Substitutions in an antibody Fv against an ArsR/SmtB family transcription factor

The target is a metalloregulator ArsR/SmtB family transcription factor from Actinomycetota.

Target sequence: MSLMDVALCCPPVTDAVLDEDQAAELSGLLKALADPVRIRLVSLLAAAPNGELCACDLPELLDRAQPTVSHHLSQLTKAGIVEREQRGKWAWFRLRPEQLSAVCVALGGSAICGPDGAPQSGDPSRSGS

Starting Fv, numbered sequentially along each chain: VH: EVQLVQSGAEVKKPGASVKVSCKASGYTFTNSRMYWVRQAPGQGLEWIGEIDPESRATNFNEKFKSRATLTVDTSTSTAYLELSSLRSEDTAVYYCARGRGMAYWGQGTLVTVSS VL: DIQMTQSPSSLSASVGDRVTITCKASQNINKFLAWFQQKPGKAPKGLIYSYSNLVSGVPSRFSGSGSGTDFTLTISSLQPEDFATYYCQQQHGGPKTFGQGTKVEIK

Co-folded model of the target and the binder:
Amino acid sequence: MSLMDVALCCPPVTDAVLDEDQAAELSGLLKALADPVRIRLVSLLAAAPNGELCACDLPELLDRAQPTVSHHLSQLTKAGIVEREQRGKWAWFRLRPEQLSAVCVALGGSAICGPDGAPQSGDPSRSGS
Amino acid sequence: EVQLVQSGAEVKKPGASVKVSCKASGYTFTNSRMYWVRQAPGQGLEWIGEIDPESRATNFNEKFKSRATLTVDTSTSTAYLELSSLRSEDTAVYYCARGRGMAYWGQGTLVTVSS
Amino acid sequence: DIQMTQSPSSLSASVGDRVTITCKASQNINKFLAWFQQKPGKAPKGLIYSYSNLVSGVPSRFSGSGSGTDFTLTISSLQPEDFATYYCQQQHGGPKTFGQGTKVEIK
């Protein structure tokens, strides 16, 4: 079972009534994203030139202490929204875009959030700054 | 408008402690770190340390770590620096600063340590 | 500790001149370099963060460049109000050390 099946958490809320377990799973993903620091982390990772950032740089990028940043990264990692890879002294983080797509599909359906990438215009700016 | 307003000048004897306050307004206090910097008369700037008001996590210049305490009161949006075991070399203007790149500074608090 | 060395320690220039101040770090500080202006008797204020980003409200005649260990503050057309001492600061690691300052005097 690959991560590309993650959209199977939940059918779109507009397509079927969610059962209690499906609602709990979706709620967990949404709670992990419902914080300004975590939204900024997602935005920074999405804008990263190589698709990843070192935990060592994030305090200055966010103007927050390392323990604060580590806490929020842990919340995103536990929800499966980012991947963590230890490289010597510092961990590196990447988005898992399939998890974000799964949340989008669950709330808006495949027609809005399409698996081939958004129907978004040619605006390349996605920075969270 | 971001404003950082510090407590007034202090005169202390060697061995005493001083507590400088920094009241913040014009931004969400818990959204960024608060920094402390000092400047001895006629000298350059020296970083003391910083605090994240959300987590209360601190980081210090080792020179000050054993004598400096950084705290916040989020209900009043106020940061505090306490420096103990004062010496004449601690005579300086003490500044709080905040924001990305430490862009915004308080007016400074002169602490004079003399016999 | 990361040592920050500014050059020159002082300079004199006329209104309208282009002024360049350099700051060298003893080790790589990535892009985490800030510039500050301090007028006599006043608190410092931020000019530039992350080596090249202008603080809101700072005139566009101020710019920053560089990377790694070598950084430059440029004032493209010096104005009378730019008489001040300028400091760089690394914000990368260890104690966030400042350069020794550069005093800019208007002729």

All structures and binding effects described here come from computation, not experiment.

The first design combines heavy R33Q with light Q91R and scores above the starting Fv. Heavy R33, in CDR-H1, forms salt bridges with target E60 and D63; glutamine gives these up but keeps the backbone hydrogen bond to D63. In CDR-L3, light Q91 only grazes target E60, whereas arginine pairs with it in place of light K96. The acid may be better reached from this position, although neither substitution is tested alone. This design becomes the template.

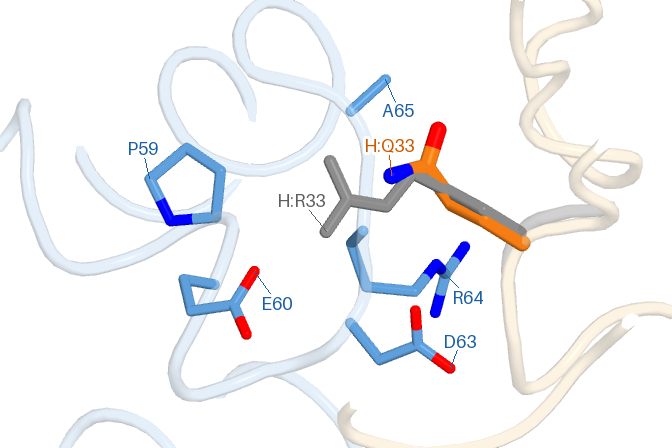
Heavy R33Q near target P59, E60, D63, R64 and A65, with the old side chain gray, the new one orange and target residues blue. Only one of the repeated predictions is pictured each time, with dashes for its possible hydrogen bonds; a bond that most other predictions lack is treated as absent in the text.

Heavy S32H with light R91Y gives a predicted loss. The histidine, in CDR-H1, hydrogen-bonds to target D63, against which serine simply rests. Tyrosine still lies against target E60, and the light G93 backbone gains a hydrogen bond to it, but the salt bridge disappears. The lost charge pairing plausibly outweighs the new bonds.

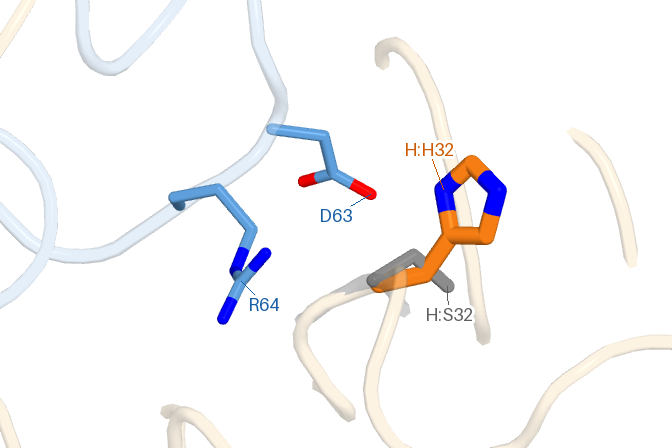
Heavy S32H beside target D63 and R64.

Pairing heavy S32H with light R91H also scores below the template. Heavy H32 again bonds to target D63, while light H91, probably neutral, touches target E60 without a salt bridge. This suggests a preference for arginine, but both designs contain heavy S32H, which could share the blame.

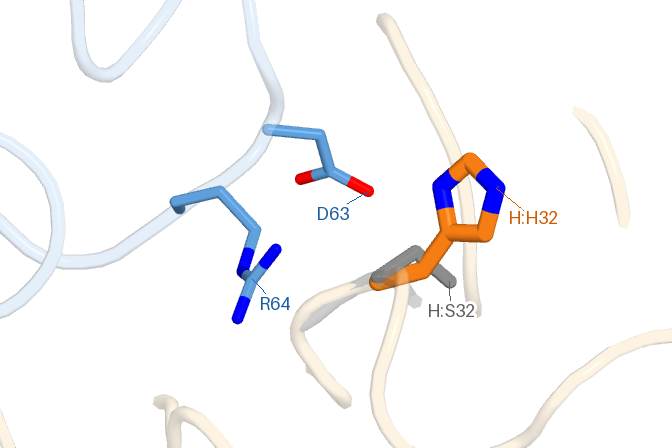
Heavy S32H in the light R91H design, with target D63 and R64.

With heavy S55D alone, predicted affinity falls sharply. This CDR-H2 serine hydrogen-bonds to target T68, and the aspartate variant cannot be placed reliably on the target. Aspartate lacks the hydroxyl donor and adds charge to a loop already carrying heavy D52 and E54, either of which might be responsible.

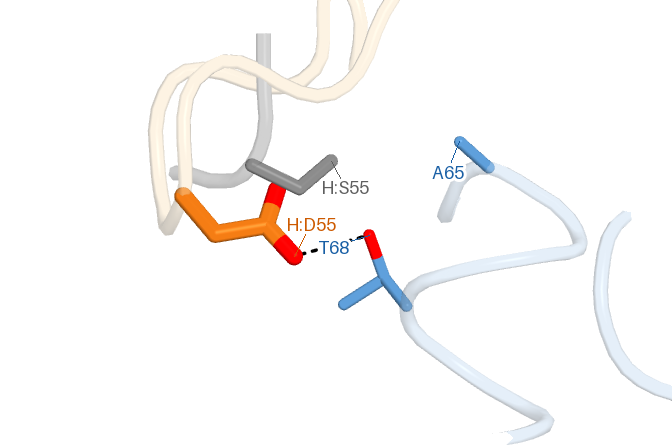
Heavy S55D with target A65 and T68.

Light N30K, in CDR-L1, yields a predicted gain. Asparagine hardly reaches target D57, while the longer, positively charged lysine forms a salt bridge with it. As this is the only substitution, the new pairing is the likely cause. Light K30 joins the template.

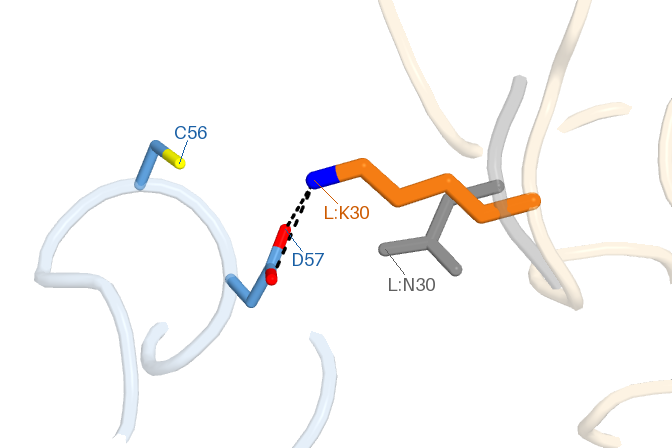
Light N30K next to target C56 and D57.

The design carrying heavy S32Y and heavy D52V is far inferior by the score. In the template, heavy S32 makes only marginal contact, but heavy D52 in CDR-H2 pairs with target R64 and hydrogen-bonds to target T68 and the A65 backbone. Valine can supply none of these polar interactions, and tyrosine may crowd the interface. The variant's binding geometry is uncertain, and the two effects cannot be separated.

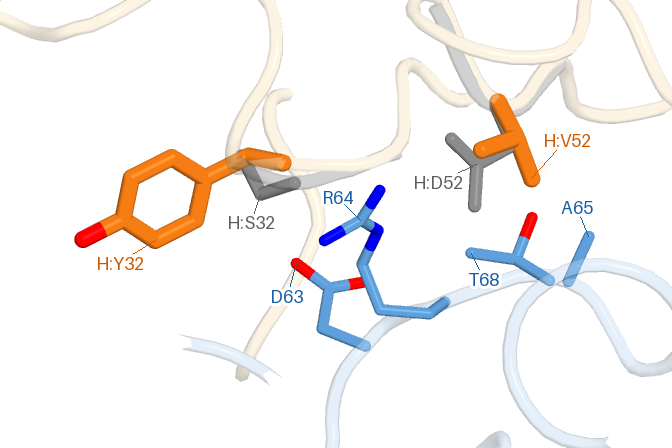
Heavy D52V and S32Y overlaid on the template's pose, with target D63, R64, A65 and T68.

Heavy A57L together with heavy R100S produces a large predicted loss. Leucine in CDR-H2 sits against target P67, as alanine does. Serine in CDR-H3 removes a positive charge from the vicinity of target R40 and only brushes target D63. Relieving that repulsion ought to help, so the contacts do not explain the result.

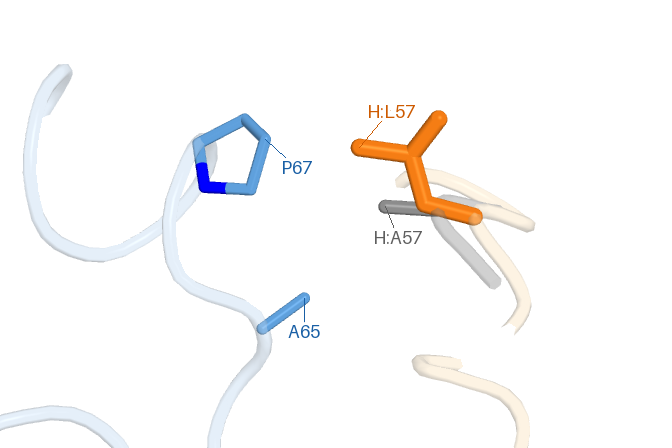
Heavy A57L beside target A65 and P67.

Heavy N31R plus heavy E54Y scores far below the template. No dependable bound arrangement emerges. Heavy N31 lies at the fringe of target D63 and R64, and heavy E54 forms a salt bridge with R64. Removing that acid while adding a nearby arginine may make these loops a poor match for the target's positive charge.

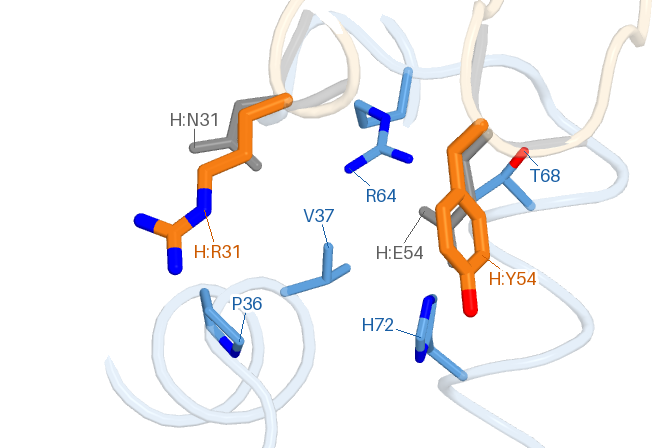
Heavy E54Y and N31R laid onto the template's pose, with target P36, V37, R64, T68 and H72.

When heavy S32D accompanies heavy Q33F, predicted affinity falls steeply. Heavy Q33 in the template fits against the target loop from D63 to A65, with a backbone hydrogen bond to D63. Phenylalanine may be too bulky there, and aspartate may repel target D63, but the variant's modelled complex is too uncertain to confirm either idea.

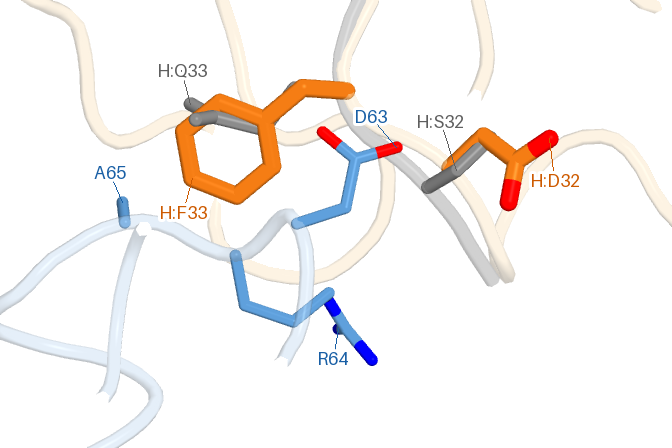
Heavy Q33F and S32D superposed on the template's pose, near target D63, R64 and A65.

Combining heavy G99K with light K30Y brings a large predicted loss. Tyrosine cannot maintain the salt bridge to target D57. Heavy G99, in CDR-H3, scarcely meets target D63, yet lysine could demand space or alter the loop's shape. These remain inferences, since the design has no well-defined position on the target.

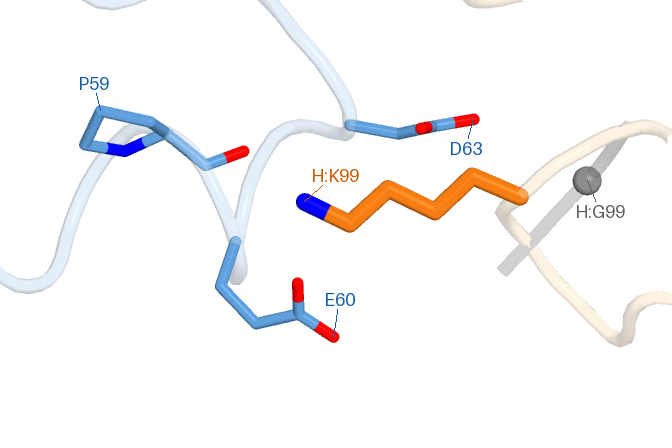
Heavy G99K placed in the template's pose, with target P59, E60 and D63.

Heavy Y35K with heavy R100Q is superior by the score. In CDR-H1, lysine replaces tyrosine's hydrogen bond to target D63 with a salt bridge. Glutamine turns the like-charge approach to target R40 into a hydrogen bond, bonds to the target L61 backbone, and engages D63 through its own backbone. Nearby, heavy Q33 switches to a side-chain bond with target D63, and the heavy N31 backbone reaches target R64. Better charge matching probably explains the gain, even though acidic heavy E50 now lies near target D63. The individual contributions are unresolved, and both substitutions enter the template.

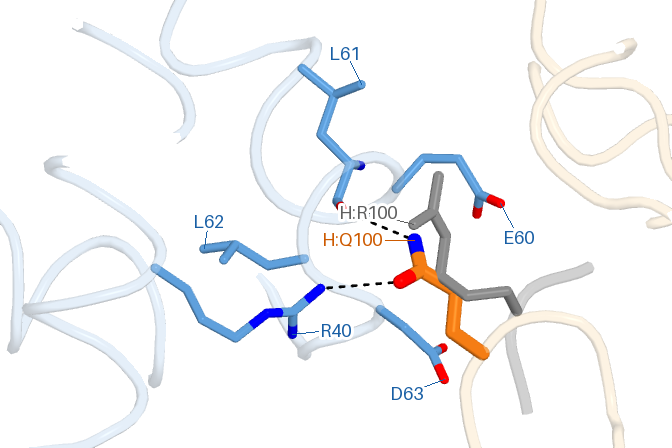
Heavy R100Q among target R40, E60, L61, L62 and D63.

Heavy D52E scores below this updated template. Glutamate preserves the interactions with target R64, A65 and T68, but heavy Q33 loses its hydrogen bond to target D63 and heavy E54 its contact with T68. The extra methylene appears to shift neighbouring residues, so length may matter as well as charge.

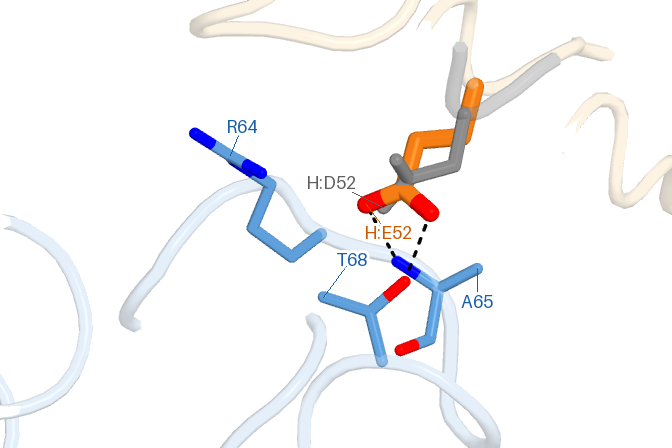
Heavy D52E with target R64, A65 and T68.

With heavy Q100K and light R91E, predicted affinity falls a long way. Lysine makes no lasting contact, forfeiting the hydrogen bonds to target R40, L61 and D63. Light R91, which by now bridges both target E60 and D63, gives way to an acid next to E60. Both new charges seem ill suited to their surroundings.

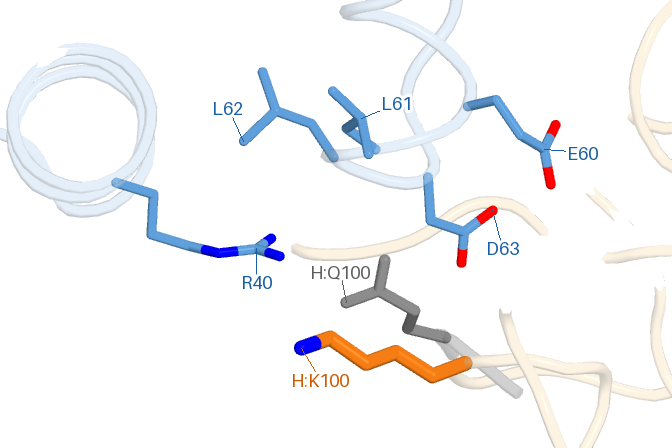
Heavy Q100K near target R40, E60, L61, L62 and D63.

Heavy D52E combined with heavy Q100F is far inferior by the score. The design yields no trustworthy complex. The deficit exceeds that of heavy D52E alone, suggesting an added cost from phenylalanine, whose ring cannot reproduce glutamine's hydrogen bonds to target R40 and L61.

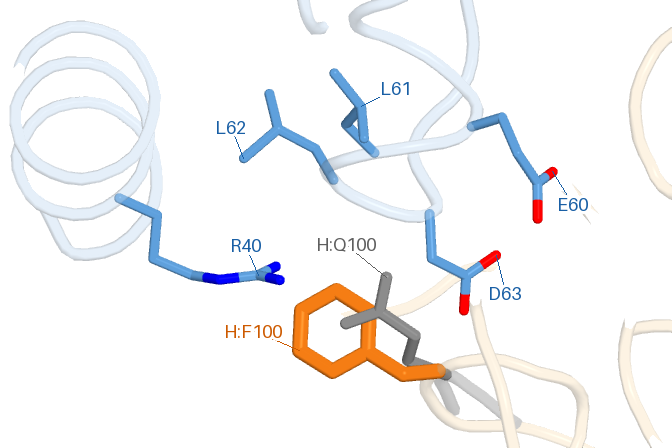
Heavy Q100F overlaid on the template's pose, with target R40, E60, L61, L62 and D63.

Heavy A57M alone causes a large predicted loss. Methionine still touches target P67, but CDR-H1 contacts rearrange: the backbones of heavy T30 and N31 release target R64, and heavy Q33 returns to a backbone bond with target D63. A larger residue may displace the Fv, which would also fit the earlier design containing heavy A57L.

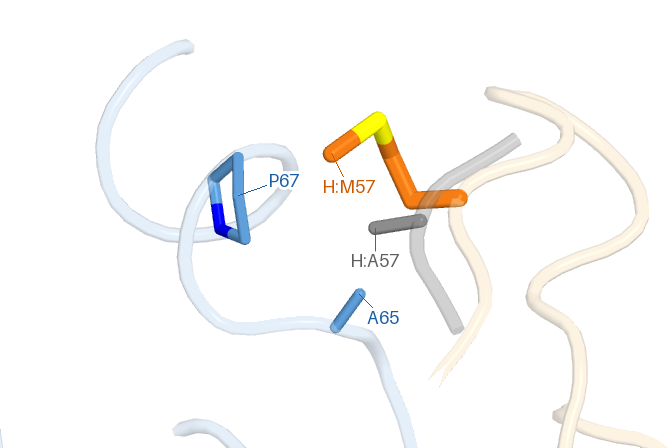
Heavy A57M beside target A65 and P67.

The best design overall carries heavy R33Q, Y35K and R100Q with light N30K and Q91R. It scores far above the starting Fv, and its interface is predicted with confidence.

Final Fv: VH: EVQLVQSGAEVKKPGASVKVSCKASGYTFTNSQMKWVRQAPGQGLEWIGEIDPESRATNFNEKFKSRATLTVDTSTSTAYLELSSLRSEDTAVYYCARGQGMAYWGQGTLVTVSS VL: DIQMTQSPSSLSASVGDRVTITCKASQNIKKFLAWFQQKPGKAPKGLIYSYSNLVSGVPSRFSGSGSGTDFTLTISSLQPEDFATYYCQQRHGGPKTFGQGTKVEIK

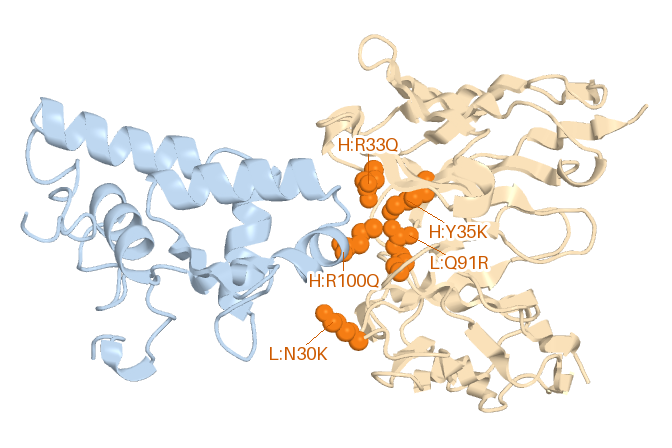
The final complex, with the target pale blue, the binder pale orange and side chains that differ from the start as orange spheres.

The predictions favor positive side chains directed at the target's acids: light K30 at D57, light R91 at E60 and D63, and heavy K35 at D63, with aromatic light F32 lying against D57, E60 and L61. Neutral, polar glutamine suits heavy position 33 along the target loop and heavy position 100 beside target R40. Around target R64 and T68, they favor acidic heavy D52 and E54 and the small hydroxyl of heavy S55, with compact heavy A57 facing target P67. They argue against enlarging heavy A57, lengthening heavy D52 or placing aspartate at heavy position 55. On the less direct evidence of paired substitutions, they also discourage removing the salt-bridging charges, putting a positive charge near target R40, and introducing bulky rings at heavy positions 32, 33 or 100.